Minibinder design against a bacterial GNAT family N-acetyltransferase

Target, a bacterial GNAT family N-acetyltransferase: MVENFQSLSAFERDMAEHGYEYWFVMADGEDGQPQVVGYTGGHEEPETNRFFISKIYLLAQHRGRGFARQVVEFYDRLCRERGLGAMYLTVNKHNELGVRAYKGTGFAVIDAVETDIGEGFIMDDYVMERPAGLRA

Starting binder: MKIIEFKLKPEVVDGKVVFSLIGYYVKDDGIYKLEFEIEFDKYPPENLEEYLEQVLKDFTEIVNEELKEN

Predicted structure:
């Protein structure tokens, strides 16, 4: 009880201190009614003049329809409007389809991070970055 | 495609974890408020980020159901 309450308070403070922002990705449905097809979010990182993208999530039935590219274009506009030089994200290096998809929108691998997740397993992530204003 | 900002706020109410989502969208010529709460009787999982991802996926479904009714 007490531990979980403190964890939630710490989580809320972390979100506020980083300035996390969230957006729904919406599109017209077959009947012309709006629908949510996914969400995205992240926060500015002033120390490196970048926007950290914590998640781009699309519902499975809406993948492969160009929405992910449009989300990247949204972040490109956001970066240019706010004077941020780049956007970046992390992706598991074994997610070869994801890595390839991000490269297709102008992201490049700039670093790799290893995290020991216990029991002899290592989580390996790429850090991928896209400069603002890049034409894909 | 439209991008709609929203706020996500966790709280503990009566020993339960409650997540609130508040956002606004424009439809036709009106401004509409999206306001939802989800209660969880279980303690958050060890990884709070994974927990948040599930909450956001649940909210996506709820918002879609609400938009169909309006």
């Amino acid at each position: 009880m007490v531990e979980n309450f403190q964890s939630l308070s710490a989580f809320e403070r972390d979100m506020a201190e980083h300035g996390y922002e969230y957006w729904f990705v919406m599109a017209d449905g077959e009947d012309g009614q709006p629908q949510v097809v996914g969400y995205t979010g992240g926060h500015e990182e002033p120390e490196t003049n970048r926007f950290f993208i914590s998640k781009i999530y699309l519902l499975a039935q809406h993948r492969g329809r160009g929405f992910a590219r449009q989300v990247v274009e949204f972040y490109d506009r956001l970066c240019r409007e706010r004077g941020l030089g780049a956007m970046y994200l992390t992706v598991n290096k074994h997610n070869e389809l994801g890595v390839r998809a991000y490269k297709g929108t102008g992201f490049a691998v700039i670093d790799a991070v290893e995290t020991d997740i216990g029991e002899g397993f290592i989580m390996d992530d790429y850090v991928m970055e896209r400069p603002a204003g890049l034409r894909a | 495609m439209k991008i709609i900002e929203f706020k996500l706020k966790p709280e503990v109410v009566d020993g339960k974890v409650v997540f609130s989502l508040i956002g606004y969208y424009v439809k036709d010529d009106g401004i509409y408020k999206l306001e939802f709460e989800i209660e969880f009787d279980k303690y958050p999982p060890e990884n709070l980020e994974e927990y948040l991802e599930q909450v956001l996926k649940d909210f996506t479904e709820i918002v879609n159901e609400e938009l169909k009714e309006n």

All structures and outcomes here are a model's predictions, and none is a lab measurement.

Round 1. From what the model says, F6L with L52V likely has little effect on binding. In the loop after the binder's first strand, leucine 6 keeps the backbone hydrogen bond to target Y22 and the contact with target F24, but gives up phenylalanine's packing against Y22 and W23. On the binder's helix, V52 still meets target F11 and adds Y22. These small hydrophobic gains and losses may cancel. The starting design remains the reference, the best design so far.

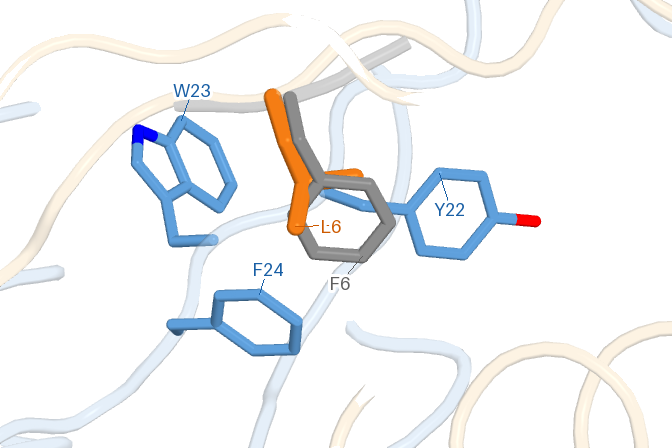
F6L beside target Y22, W23 and F24, with the old side chain in gray, the new one in orange and the target in blue. Only one of the repeated predictions is pictured each time, with dashes for its possible hydrogen bonds; the description keeps to bonds found in a majority of the models.

Round 2. Flag on K27Q, L52Y, V63E and N64G: a predicted affinity loss. The model cannot place this variant reliably, so only the old contacts offer clues. Binder V63 rests against target F24 and V36, an unwelcoming spot for a charge. Binder N64 hydrogen bonds to the V36 backbone, which a glycine has no side chain to do. Tyrosine 52 might also crowd target F11, while binder K27 has no consistent contact to lose. The reference stands.

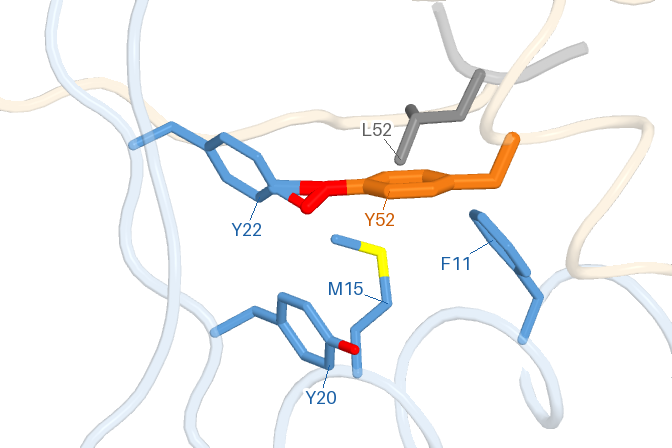
L52Y near target F11, M15, Y20 and Y22.

Round 3. Here's the takeaway for L56E with K57R: binding is expected to deteriorate. No dependable complex emerges. In the reference these helix residues lie against target Y39 and Y57, respectively. Arginine preserves lysine's charge, so the likelier culprit is the acid replacing leucine beside an aromatic ring, though the pair is not tested separately. Neither is kept.

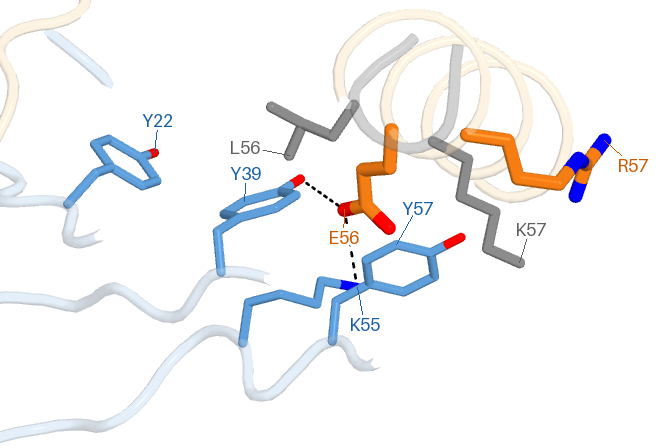
L56E and K57R with target Y22, Y39, K55 and Y57.

Round 4. The model suggests that E5V, F6A, L21N and L67K together diminish binding. The variant's placement is uncertain. Valine 5 removes an acid close to target E21, which ought to help. However, alanine 6 has little to offer the target's aromatic Y22, W23 and F24, and asparagine 21 puts a polar group where leucine meets F24. Binder L67 only grazes the target. Lost hydrophobic cover is a plausible cause, and the reference is unchanged.

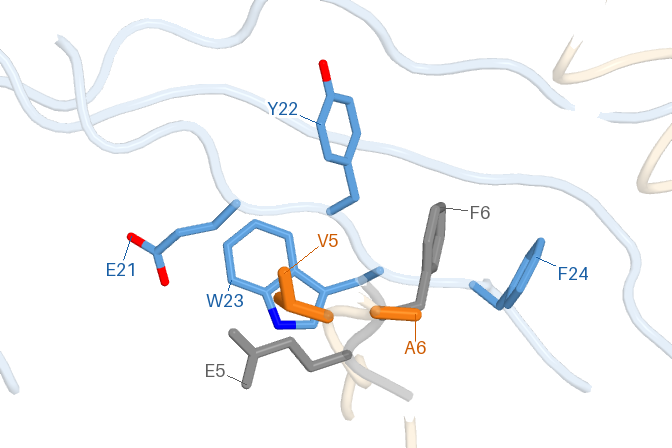
F6A and E5V, overlaid on the earlier design's pose, with target E21, Y22, W23 and F24.

Round 5. Flag on F6W with L56V: a computed drop in affinity. The model settles on no clear binding mode. Both positions stay hydrophobic, so shape may matter here: tryptophan could be too bulky against target Y22, W23 and F24, and valine too short to reach target Y39 as leucine does. Both mutations are dropped.

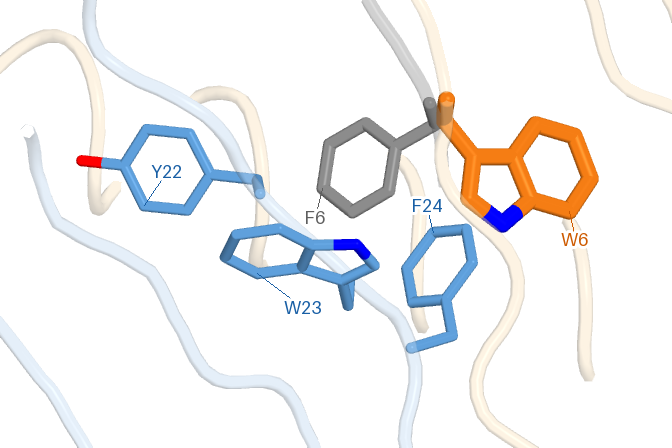
F6W next to target Y22, W23 and F24.

Round 6. The takeaway for M1Y with P44L is that predicted binding weakens. There is no trustworthy complex to inspect. In the reference, the binder's flexible M1 lies against target V25 and Q70, and its loop residue P44 touches target L8. A stiff ring may fit the first site poorly, and losing proline may loosen the loop. The reference stays.

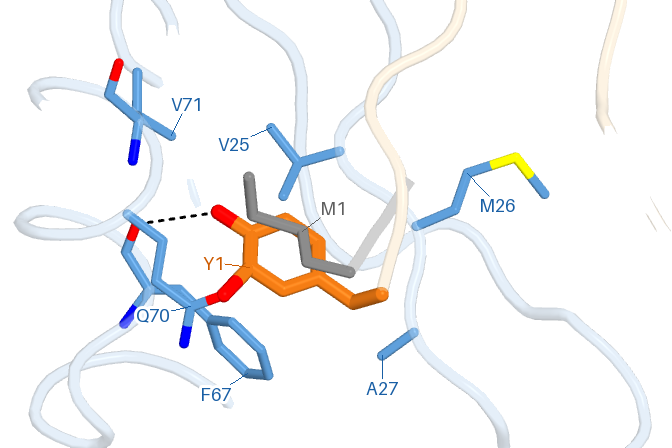
M1Y among target V25, M26, A27, F67, Q70 and V71.

Round 7. From what the model says, F6Q with E53G likely diminishes binding. The docking is again unreliable. Glutamine brings a polar amide to the aromatic patch of target Y22, W23 and F24. Binder E53 only brushes target Y39 and K55, but glycine there could destabilize the binder's helix. Either change might be responsible, and neither carries forward.

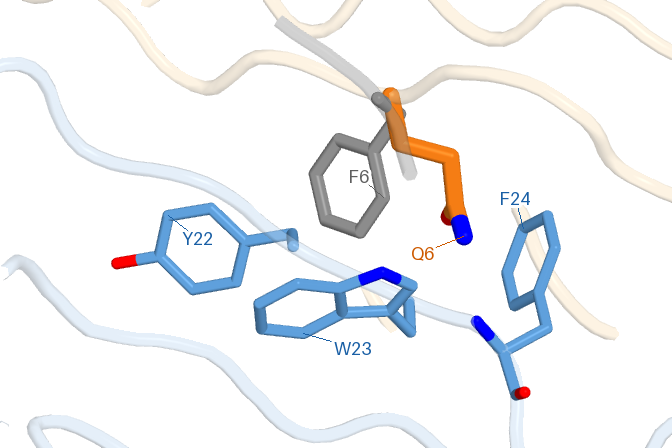
F6Q facing target Y22, W23 and F24.

Round 8. Flag on F6W with L56H: affinity is predicted to fall. As in round 5, tryptophan 6 comes with an unresolved binding mode, which supports the idea that it is too large. Position 56 changes both times, though, and histidine is a more polar partner than leucine for target Y39, so tryptophan cannot take the blame alone. The reference holds.

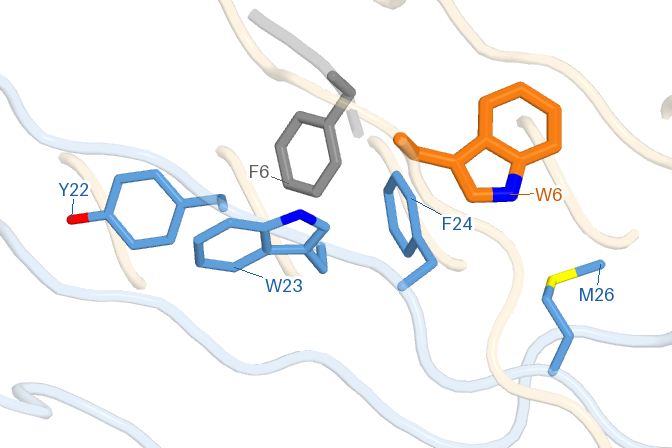
F6W with target Y22, W23, F24 and M26.

Round 9. Here's the takeaway for E53D with K57Q: predicted binding improves. Where the binder's glutamate 53 only skims target K55, the shorter aspartate forms a salt bridge with it. Glutamine 57 keeps the contact with target Y57 and adds Y39. Binder E49 also pairs with K55, binder L52 leans against that lysine, and binder K27 reaches target P34. Better placed acids and the removal of a nearby positive charge probably suit K55, though the two effects cannot be separated. This variant becomes the reference.

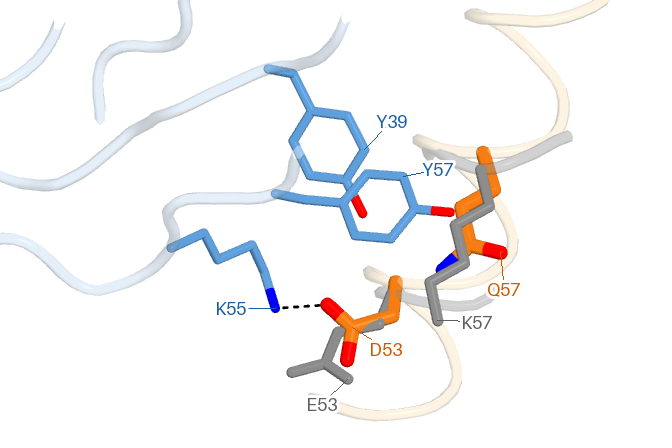
K57Q and E53D with target Y39, K55 and Y57.

Round 10. By the model's account, E5L, L48I, L56F and L67I together likely reduce binding. Binder L5 adds target V25 and F74 to its W23 contact, I48 stays on target F11, and I67 trades target Q35 for Q33. Phenylalanine 56 keeps target Y39 and gains F24 but leaves Y22 and K55. The whole binder shifts, and its K2 loses the backbone hydrogen bond to target M26. The added hydrophobic bulk may come at the cost of strand pairing. The round 9 design remains the reference.

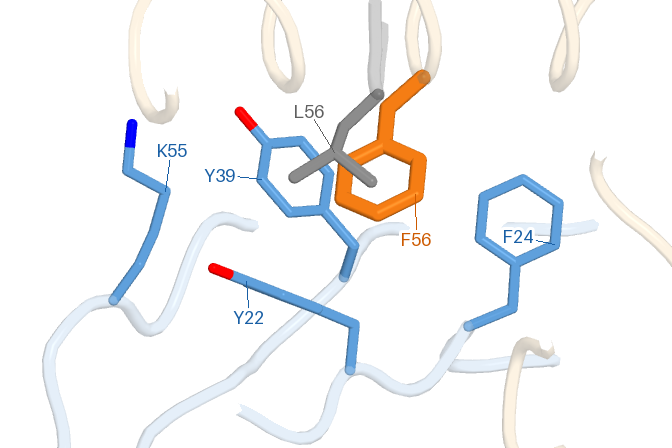
L56F among target Y22, F24, Y39 and K55.

Round 11. Flag on K2Q, I4V, F6I and G23S: a large predicted affinity gain. Binder positions 2, 4 and 6 retain their backbone hydrogen bonds to target M26, F24 and Y22. Isoleucine 6 touches the same aromatic residues as phenylalanine, while valine 4 and, from the third strand, serine 23 newly meet F24. Binder E5 no longer sits close to the like charge of target E21, and binder K27 bonds to the backbone of target G32. Smaller, beta-branched side chains may let the paired strands seat more snugly, but credit belongs to the set. All four enter the new reference.

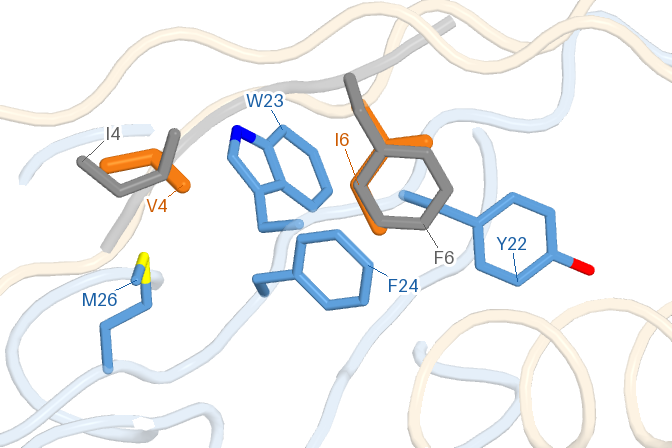
F6I and I4V along target Y22, W23, F24 and M26.

Round 12. The takeaway for I6L with L67V is that binding deteriorates sharply in the prediction. Leucine 6 has the same partners as isoleucine. Valine 67, at the end of the helix, holds target P34 but loses Q35, and binder S23 comes away from target F24. These modest changes do not explain so large a drop. Isoleucine's branching may matter, which would fit leucine bringing no gain in round 1. The reference is kept.

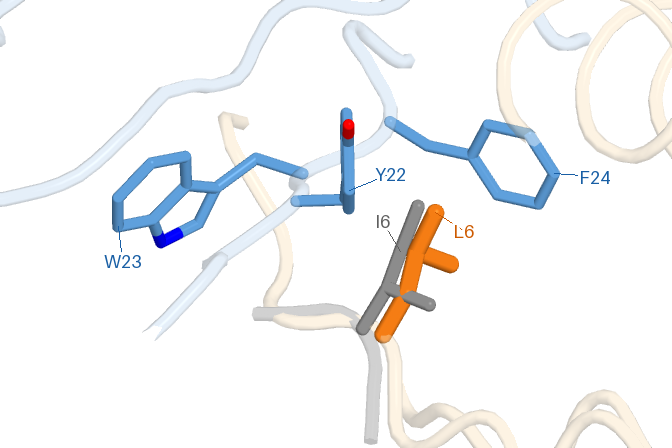
I6L against target Y22, W23 and F24.

Round 13. From what the model says, Y51L with T60V likely weakens binding. Both lie on the binder's helix. Valine 60 extends threonine's contact with target V36 to F24 and L59, but leucine 51 loses tyrosine's hold on target F11. Binder P10 and V12 also let go of target M15 and E12, respectively. Losing the ring against F11 may outweigh the extra packing, and neither mutation is retained.

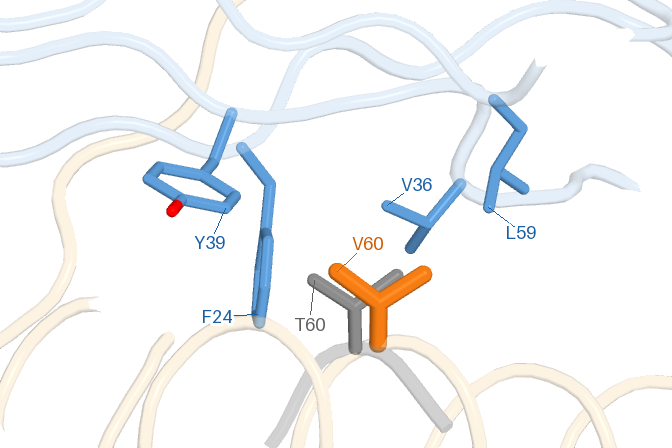
T60V near target F24, V36, Y39 and L59.

Round 14. Flag on Q2R with K16Y: a large computed affinity loss. Arginine 2 keeps the backbone bond to target M26 and adds a salt bridge to target D28. Tyrosine 16, replacing a third-strand lysine that grazes target L8, finds no steady partner. Meanwhile binder I3 slips from target V71 to V25, and binder V4 loses target F24. The exposed salt bridge may be worth less than a well-seated first strand. The reference stays.

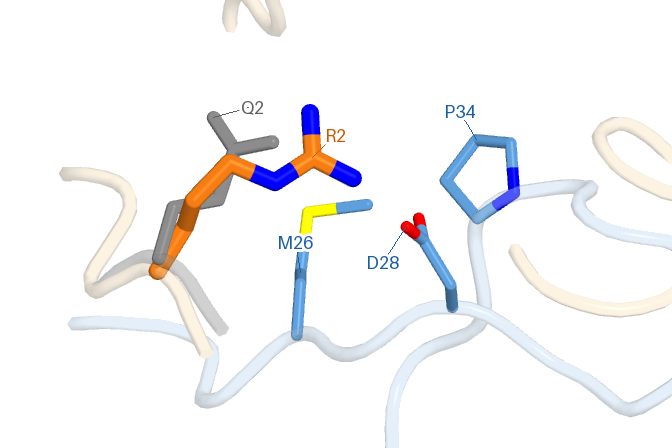
Q2R with target M26, D28 and P34.

Round 15. Here's the takeaway for Q2R, I3D, E49P and Q57W: predicted binding deteriorates greatly. The model finds no convincing arrangement. Aspartate 3 puts a charge where isoleucine nestles among target W23, V71 and F74. Proline 49, replacing a contact with target S54, may distort the binder's helix, and tryptophan 57 adds bulk beside target Y39. Arginine 2 also features in the previous loss, so there are several suspects. None is kept.

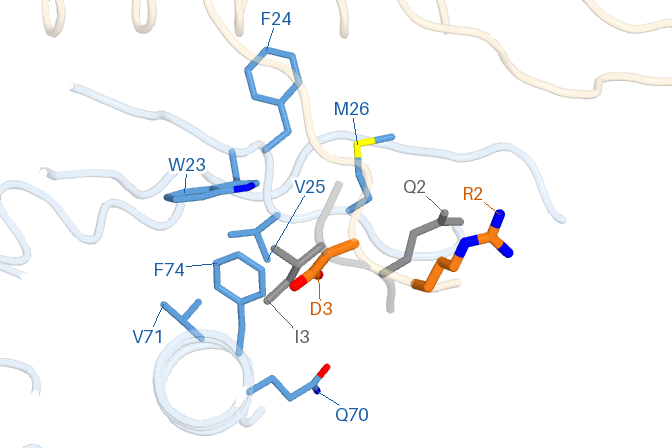
I3D and Q2R with target W23, F24, V25, M26, Q70, V71 and F74.

Round 16. The model indicates that Q2A, V12L, Y25L and E69L together greatly diminish binding. Alanine 2 preserves the backbone pairing, and binder position 69 stays clear of the target. On the second strand, leucine 12 touches target F5 in place of valine's L8 and E12, losing the hydrogen bond to E12. Leucine 25 keeps target M26 but loses P34. Binder I3 and V4 again part from target V71 and F24, suggesting a looser fit along the binder's sheet. The reference is unchanged.

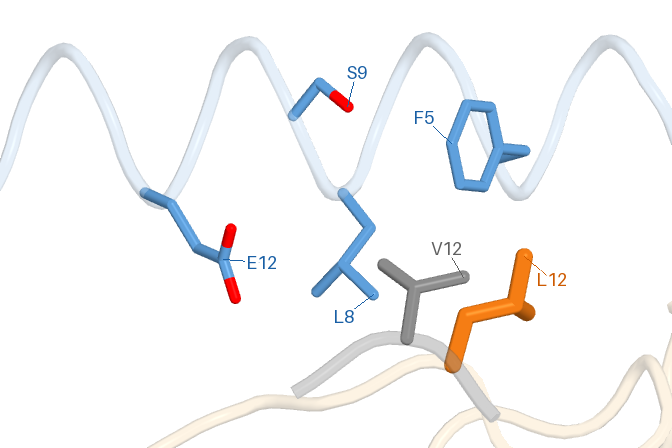
V12L near target F5, L8, S9 and E12.

Round 17. Flag on P10H, V17R, L21M and Q57Y: a likely no-op for predicted affinity. Histidine 10 exchanges proline's contacts with target F11 and M15 for L8 and a hydrogen bond to E12, perhaps offsetting the bond that binder V12 loses there. Arginine 17 moves from target F11 to L8, methionine 21 covers target F24 as leucine does, and tyrosine 57 swaps target Y39 for target Y57 and L59. The trades seem to balance, and the reference stays.

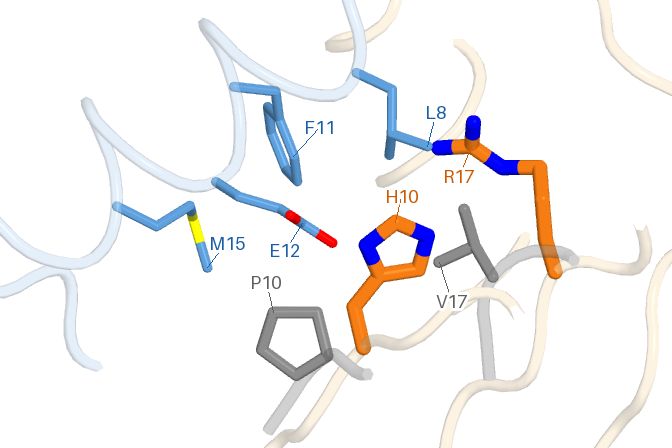
P10H and V17R with target L8, F11, E12 and M15.

Round 18. The takeaway for M1R, I3E, V12Y and P44Q is a steep decline in expected binding. Arginine 1 abandons methionine's contacts with target V25, F67 and Q70. Glutamate 3 gains a hydrogen bond to target Q70 and a salt bridge to target R77, but loses V71. Tyrosine 12 gives up target E12, and glutamine 44 replaces packing against target L8 and F11 with a hydrogen bond to S7. The new polar links apparently fail to repay the lost hydrophobic fit. None carries forward.

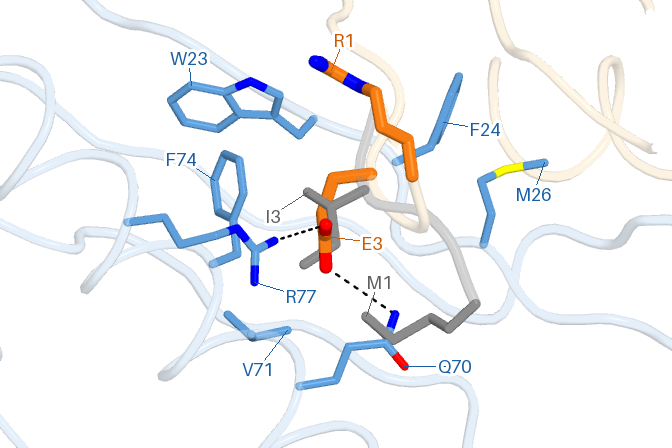
I3E and M1R with target W23, F24, M26, Q70, V71, F74 and R77.

Round 19. From what the model says, S23N with Y43W likely diminishes binding by a wide margin. Asparagine 23 still touches target F24, and tryptophan 43, in a binder loop, keeps target S7 while exchanging L8 for F11. Elsewhere, binder V4, P10 and V12 lose their links to target F24, M15 and E12, respectively. The larger side chains may nudge their neighbors out of place, though the contacts do not reveal which matters more. The reference stands.

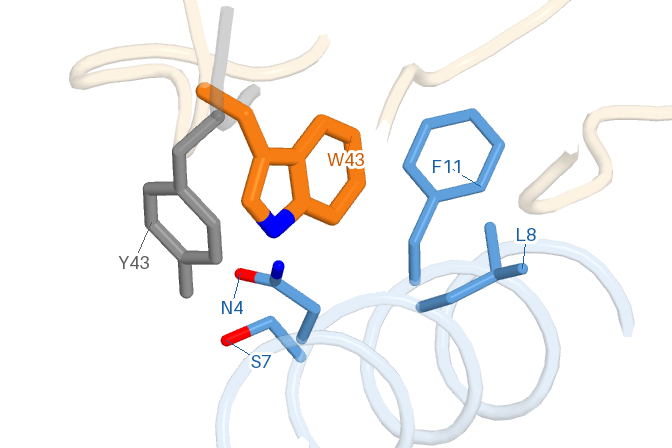
Y43W beside target N4, S7, L8 and F11.

The best design overall is the round 11 variant, which carries K2Q, I4V, F6I, G23S, E53D and K57Q. Its modelled interface is confident, and it is predicted to bind far better than the starting design.

Final binder: MQIVEIKLKPEVVDGKVVFSLISYYVKDDGIYKLEFEIEFDKYPPENLEEYLDQVLQDFTEIVNEELKEN

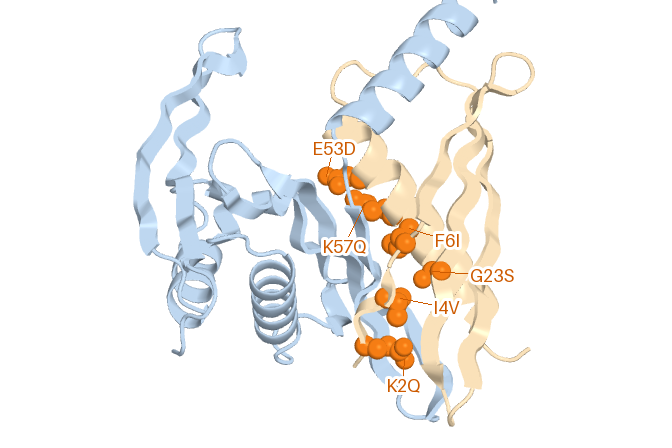
The final complex, with the target in pale blue, the binder in pale orange and side chains that differ from the start as orange spheres.

The predictions favor a binder whose first strand extends the target's sheet, with positions 2, 4 and 6 bonding to the backbone of target M26, F24 and Y22. The preferred combination is glutamine at 2 and compact, beta-branched residues at 4 and 6. Binder M1 and I3 supply hydrophobic side chains for the surface around target W23, V25, F67, V71 and F74. Target F24 is covered by binder V4, I6, L21, V63 and a small serine at 23.

On the binder's helix, the predictions favor leucine at 56 against target Y22 and Y39, aspartate at 53 for target K55, a neutral residue at 57, and N64 bonded to the backbone of target V36. Target L8, F11 and M15 are best met by nonpolar and aromatic residues, including binder V12, P44, L48 and Y51.

Designs fare worse in the model with charges at binder positions 1, 3, 56 or 63, with tryptophan, alanine or glutamine at 6, and with extra bulk at 12, 23, 43 or 56. Every mutation is tested in company, so these are tendencies. Overall, the predictions favor close hydrophobic fit and intact strand pairing over new salt bridges gained at their expense.